# Editing a minibinder against the chaperone modulator CbpM

Target, CbpM from Gammaproteobacteria: MADEFEVTFTVTEFCRYVGISHDELQEIVGLGVVEPKKTQTTEWCFDHEALCVVRRATQLHRELDLDWSGIAVALTLMGNIEQLRDENQRLRRQLRRFLTDRPAS

Starting minibinder: PSEEERKERLKQTLAAIFLALMYARGVNIHKAARLARRLHKGEFPTDEELDRELSEDLPEEEVEELIKKLKVVIEAAKAID

A model of the two together, with the target as the first chain:
């Protein structure tokens, strides 16, 4: 029987696993670095995607020695770069297909 | 916000931009983060250090272009009191 249940983490479990305080988690959520799930109306929980995002953020926070506001700026810029890179690759593939459907130029 | 708080916010924004410029070119993220941390701390990498570090990740032409952009950020960071 395959696991049909989405694995989620409570605030306490999440903070312990990623190595941040509850206050830090509140701050990074407020900055939009990660978005908690609202499975119960009064309690935050987080999935594995959120875990990956915050682990990346925590590593950069340590390496850059910036406050969380600075980390949020860095992550926003990196995310925008990733989106533009992906779109560029998609457009290049479309252009290559277009040129391949015609005599070589 | 105090003058000191504004200067710190600007320093951190410049460090984030420094990181992003290297990231956009495909530089190893941990190397980029360590170089950006030095900028934030006022320990400005020299052109020689940047050339050496970035040449491991990028071809020579791209390194020269990237350093030009990074130097703009370095000069901006140096101008903060």
């Amino acid at each position: 029987m395959a696991d049909e249940f989405e694995v989620t983490f409570t605030v306490t479990e999440f903070c312990r696993y990623v190595g941040i305080s509850h206050d830090e988690l509140q701050e990074i959520v407020g900055l939009g670095v990660v978005e908690p799930k609202k499975t119960q109306t009064t309690e935050w929980c987080f999935d594995h995607e959120a875990l990956c995002v915050v682990r990346r953020a925590t590593q950069l926070h340590r390496e850059l020695d910036l406050d969380w506001s600075g980390i949020a700026v860095a992550l926003t810029l990196m995310g925008n770069i990733e989106q533009l890179r992906d779109e560029n690759q998609r457009l290049r593939r479309q252009l290559r297909r277009f040129l391949t459907d015609r005599p070589a130029s | 916000p105090s003058e000191e708080e504004r200067k710190e916010r600007l320093k951190q924004t410049l460090a984030a931009i420094f990181l992003a410029l290297m990231y956009a070119r495909g530089v190893n993220i941990h190397k980029a983060a360590r170089l950006a941390r030095r900028l934030h701390k006022g320990e400005f990498p020299t052109d020689e250090e940047l050339d050496r570090e970035l040449s491991e990740d990028l071809p020579e032409e791209e390194v020269e272009e990237l350093i030009k952009k990074l130097k703009v950020v370095i000069e901006a960071a140096k101008a903060i009191d």

Every structure and binding effect described here was predicted by computation rather than measured.

## H40→Y/F44→Y/D51→R

When H40→Y/F44→Y/D51→R was introduced into the starting design, predicted binding was greatly weakened. Binder H40, in helix 2, had rested on target L66, while F44 in a loop and D51 in helix 3 had no steady target contact. The candidate could not be placed reliably on CbpM, and no single edit could be blamed. The starting design remained the current lead.

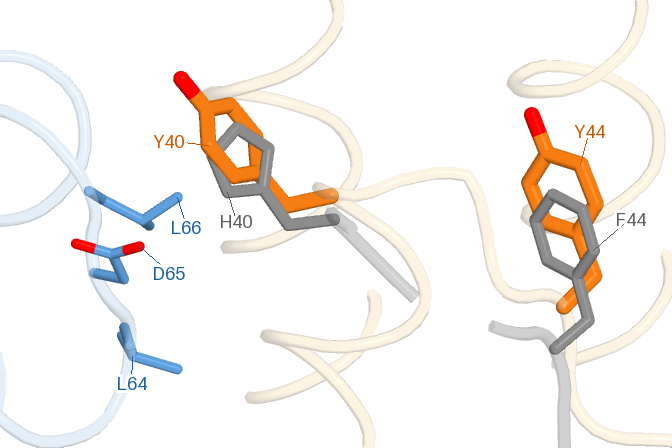
H40→Y and F44→Y near target L64, D65 and L66, with old side chains gray, new ones orange and target residues blue. These views use one predicted model apiece and draw its polar contacts as dashes; the text goes by what most predictions agree on, which may be fewer bonds.

## A24→I

The A24→I candidate was predicted to be strongly affinity-reducing. This helix 1 alanine had packed against target I81, and with isoleucine no dependable binding arrangement emerged. The branched side chain probably needed more room than the contact allowed.

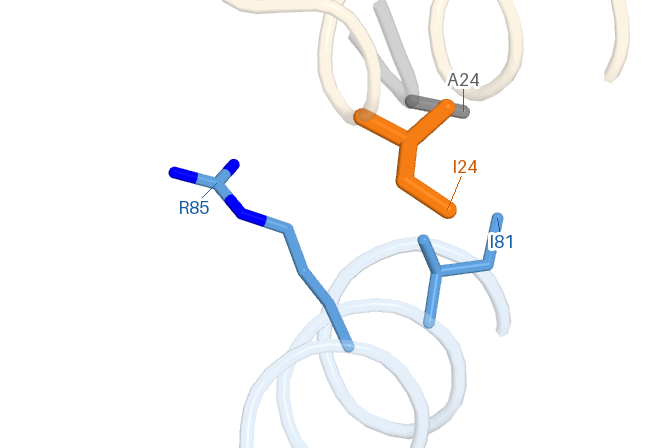
A24→I beside target I81 and R85.

## G26→W/D51→R/K69→E

Put simply, G26→W/D51→R/K69→E made the modelled binder stick much more tightly. Loop residue G26 had made no steady contact, whereas tryptophan lay against target R85, a favorable pairing of aromatic ring and arginine. Elsewhere, binder R37 gained a salt bridge to target D65, and binder K41 stopped packing against that aspartate.

The new R51 and E69, in helices 3 and 4, had no lasting target contacts. Tryptophan therefore offered the most direct explanation, although it was not tested alone. This candidate became the current lead, carrying all three edits forward.

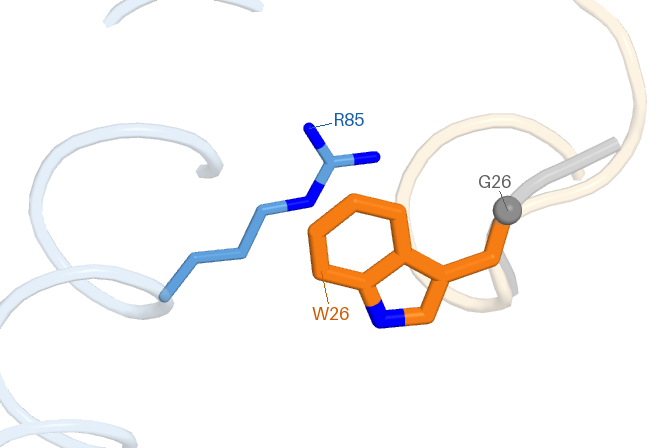
G26→W beside target R85.

## A20→L

With A20→L in the current lead, computed binding fell sharply. The helix 1 alanine had met target L77, but the leucine candidate found no convincing fit. Adding hydrophobic bulk plausibly crowded surfaces that were already close.

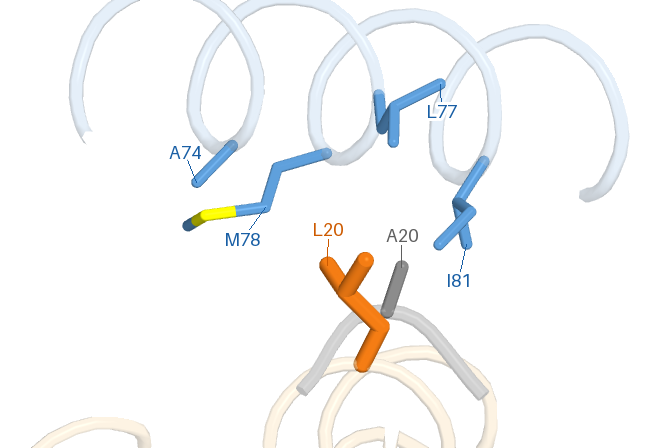
A20→L among target A74, L77, M78 and I81.

## R37→W

The prediction classed R37→W as strongly affinity-reducing. From helix 2, arginine had packed against target L64 and D65 while pairing with the charge of D65. The candidate's placement was uncertain, but a rigid, neutral ring seemed a poor substitute for a flexible chain with a positive tip.

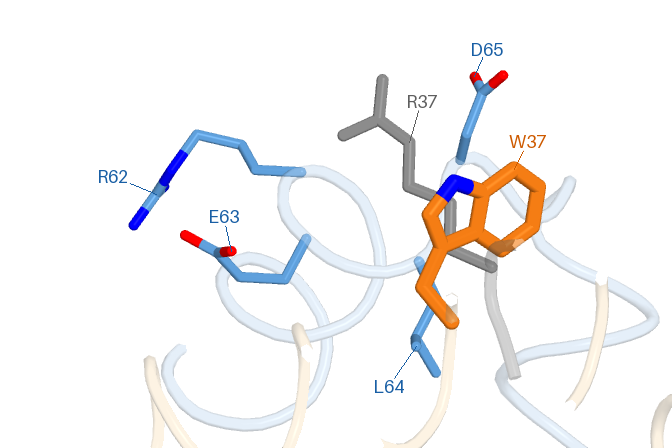
R37→W near target R62, E63, L64 and D65.

## A16→I

A16→I was expected to make the binder hold far less tightly. In helix 1, isoleucine kept alanine's contacts with target V73 and A74 and also reached L66 and G70. Binder I29 and K41 gained packing on target M78 and D65, respectively, and binder R37 hydrogen-bonded to the backbone of target R62.

However, binder A20 lost target L77, and R37 lost its salt bridge. The larger residue apparently shifted the interface, and the new contacts did not compensate.

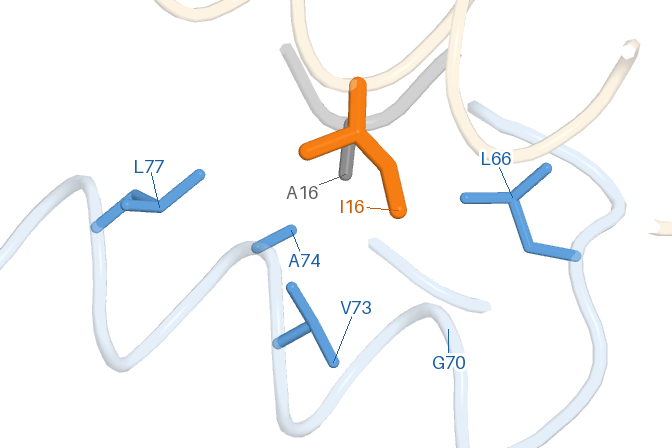
A16→I among target L66, G70, V73, A74 and L77.

## W26→D/H30→Y/A33→Y

Introducing W26→D/H30→Y/A33→Y greatly weakened predicted binding. Binder W26 had leaned on target R85; in helix 2, H30 had hydrogen-bonded to target E63, and A33 had touched target E63 and L64. No reliable complex emerged. Lost aromatic packing or crowding by the tyrosines could each have contributed.

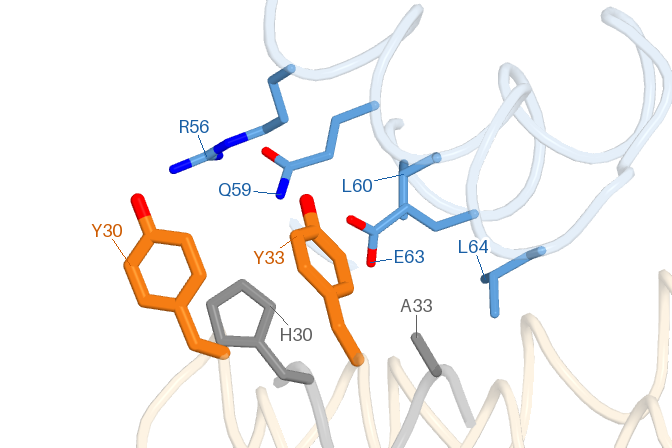
A33→Y and H30→Y near target R56, Q59, L60, E63 and L64.

## R9→K/A33→K/A36→I

The R9→K/A33→K/A36→I candidate showed a large loss of computed affinity. Binder K33 added a salt bridge to target E63, and I36 packed on target L64, which alanine had only grazed. Yet in helix 1, K9 merely brushed target S69 where arginine had paired with D67. Binder H30 also lost its hydrogen bond, and R37 its packing. These losses seemingly outweighed the gains, though the edits' shares were unresolved.

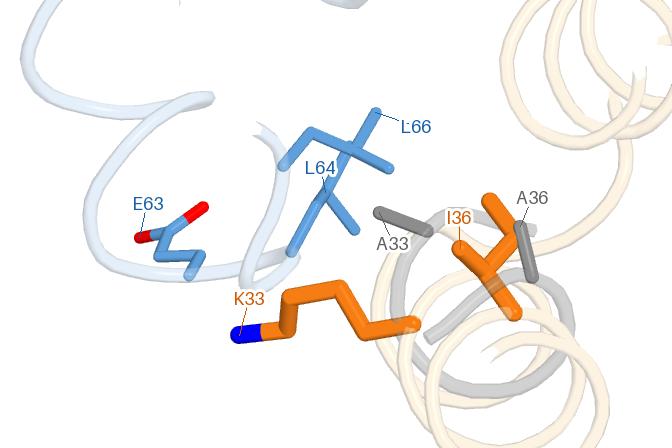
A33→K and A36→I near target E63, L64 and L66.

## A16→H/I17→L/A24→M

In short, A16→H/I17→L/A24→M left the modelled binder much less able to stick. Along helix 1, A16 had contacted target V73 and A74, I17 had skimmed target L77, and A24 had met target I81. The candidate had no trustworthy placement, perhaps because both alanines were enlarged.

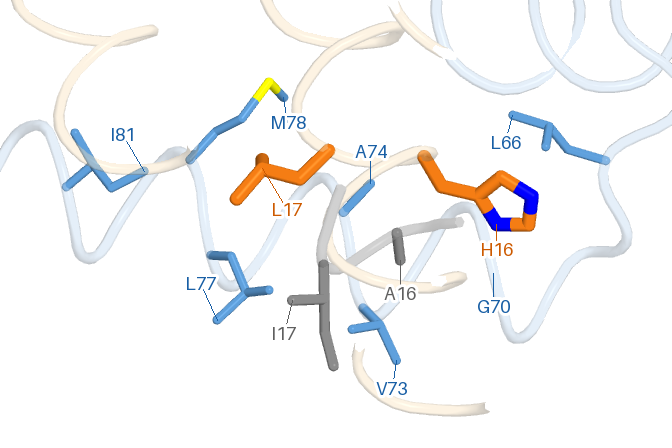
A16→H and I17→L among target L66, G70, V73, A74, L77, M78 and I81.

## Y23→L/R37→W/K41→R

When Y23→L/R37→W/K41→R entered the current lead, predicted binding dropped steeply. Binder Y23, in helix 1, had hydrogen-bonded to target R56 and E82 and packed against M78, I81, E82 and R85. Binder R37 and K41 had formed salt bridges with target D65. The new contacts could not be established. Leucine lacks tyrosine's ring and hydroxyl, but R37→W alone had already sufficed for a large loss.

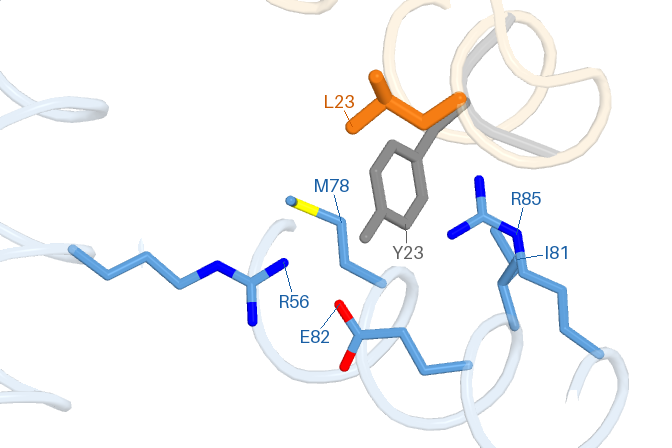
Y23→L, overlaid on the earlier design's pose, with target R56, M78, I81, E82 and R85.

## R37→H

R37→H was classed as affinity-reducing in the prediction. Histidine preserved the packing against target L64 and D65 but lost the salt bridge, suggesting that the charge pair mattered in itself. The loss was milder than with tryptophan, possibly because a smaller, polar ring was easier to accommodate.

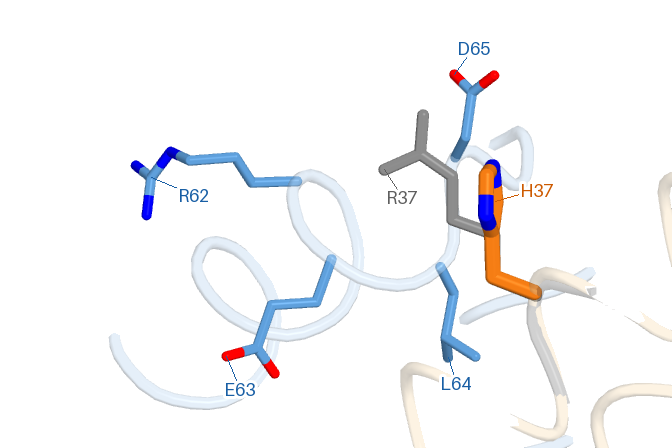
R37→H near target R62, E63, L64 and D65.

## R37→F

Put plainly, R37→F made the binder's predicted grip much looser. Arginine's contacts with target L64 and D65 gave way to an ill-defined complex. Phenylalanine offers neither charge nor side-chain hydrogen bonds, which probably made it a poor neighbor for aspartate.

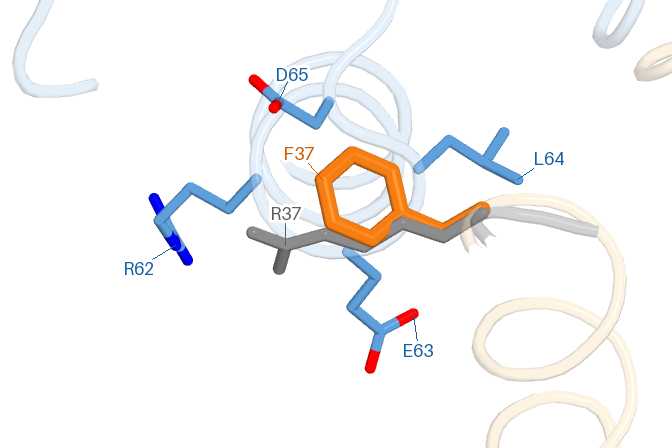
R37→F, overlaid on the earlier design's pose, with target R62, E63, L64 and D65.

## A33→H

Once A33→H was introduced, computed binding was far weaker. Alanine had sat against target E63 and L64, while the histidine candidate could not be positioned with confidence. As in the candidates carrying tyrosine or lysine here, bulk may have disturbed the close approach of helix 2.

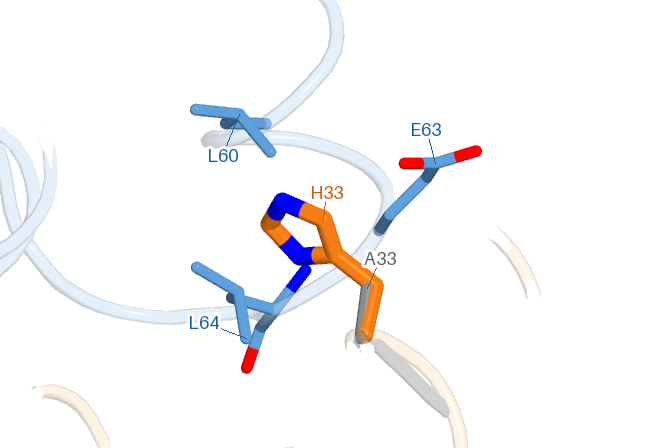
A33→H, overlaid on the earlier design's pose, with target L60, E63 and L64.

## A20→G

The A20→G candidate was computed to be strongly affinity-reducing. Glycine gave up the contact with target L77 and only grazed I81; it may also have destabilized helix 1. Since leucine had fared badly too, this site appeared to suit a methyl group, neither more nor less.

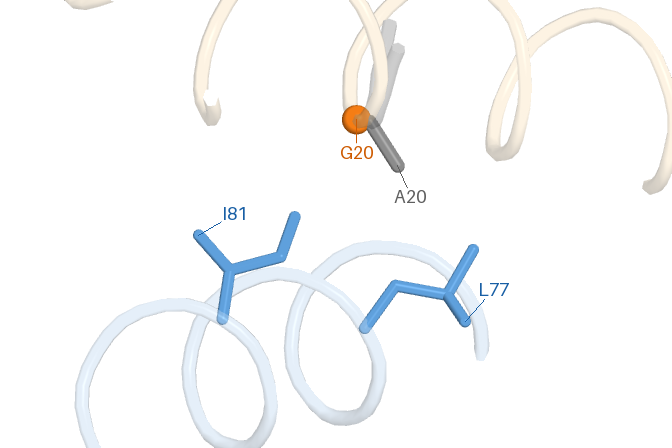
A20→G beside target L77 and I81.

## A15→V/L19→P/R37→K

A15→V/L19→P/R37→K was predicted to make the binder stick far less tightly. In helix 1, A15 and L19 had packed on target L66 and L64, respectively, while binder R37 had paired with target D65. No clear binding mode remained. Proline could have broken the helix, although valine's branching and lysine's shorter reach were also possible causes.

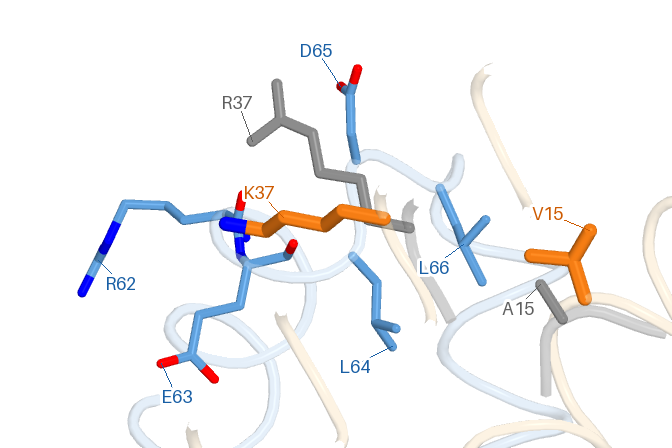
R37→K and A15→V, overlaid on the earlier design's pose, with target R62, E63, L64, D65 and L66.

## A76→M

When A76→M was introduced into the current lead, predicted binding improved. Neither alanine nor methionine at this helix 4 position made steady contact with CbpM, so the contacts did not explain the gain. The edit was kept, and this candidate became the current lead.

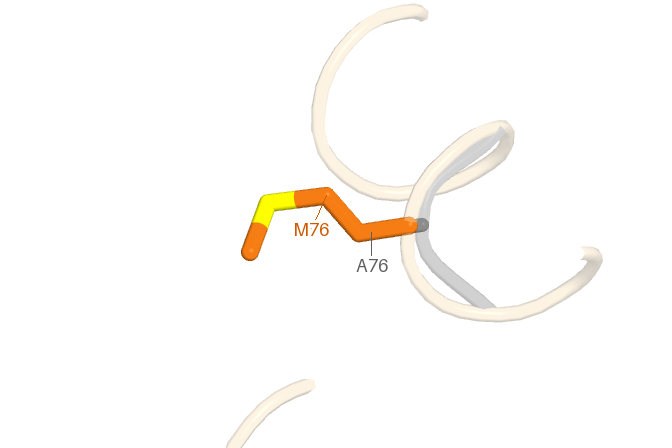
A76→M, with no target residue close enough to be drawn.

## A20→L/A33→V/H40→L

The prediction marked A20→L/A33→V/H40→L as strongly affinity-reducing. The original residues had rested on target L77, L64 and L66, respectively, and the candidate lacked a credible placement. A20→L had been damaging alone in an earlier lead and may have accounted for the loss.

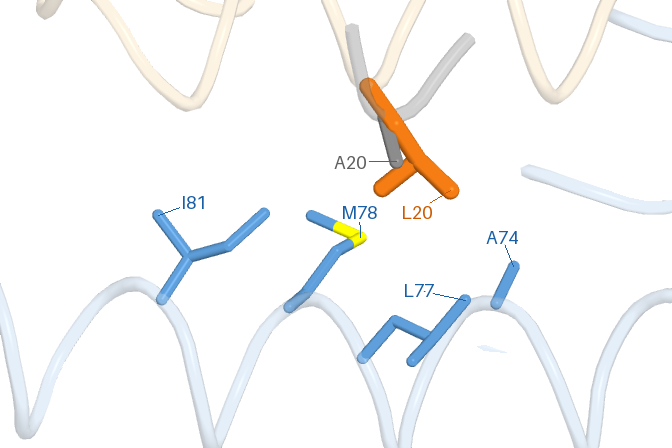
A20→L among target A74, L77, M78 and I81.

## R9→S/A16→F/Y23→N

Simply stated, R9→S/A16→F/Y23→N made the modelled binder hold much more weakly. Its position on CbpM was unresolved. Serine could not replace arginine's salt bridge to target D67, phenylalanine probably crowded target V73 and A74, and asparagine seemed too short to reproduce tyrosine's contacts. These effects could not be separated.

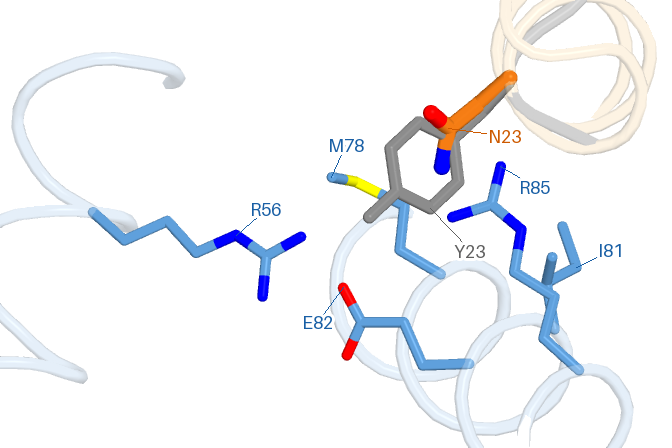
Y23→N, overlaid on the earlier design's pose, with target R56, M78, I81, E82 and R85.

## The final design and what CbpM favored

The best design carried G26→W/D51→R/K69→E/A76→M. It had a confidently modelled interface and was predicted to bind far better than the start.

Final minibinder: PSEEERKERLKQTLAAIFLALMYARWVNIHKAARLARRLHKGEFPTDEELRRELSEDLPEEEVEELIKELKVVIEMAKAID

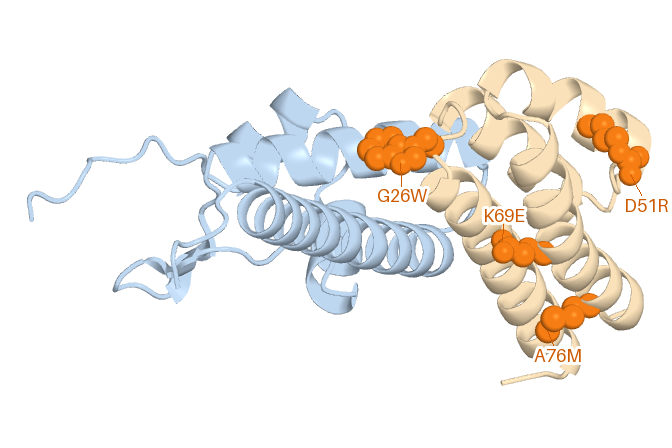
The whole final complex, with the target pale blue, the binder pale orange and side chains that differ from the start as orange spheres.

The predictions favored small side chains where the binder met the target's hydrophobic surface: alanine at 16 against V73 and A74, at 20 against L77, at 24 against I81 and at 33 against L64. Binder L19 also covered target L64, while Q12, A15 and H40 gathered around target L66.

Around these sat larger aromatic and polar groups. Arginine at binder position 37, paired with target D65, had the clearest support. The favored design also used R9 against target D67, K41 against target D65, H30 against target E63, Y23 for packing and hydrogen bonds to target R56 and E82, and W26 against target R85, though none of these was edited alone.

The predictions argued against enlarging those closely packed alanines, trimming position 20 to glycine, replacing R37 with a ring, or gaining new contacts at the expense of established salt bridges.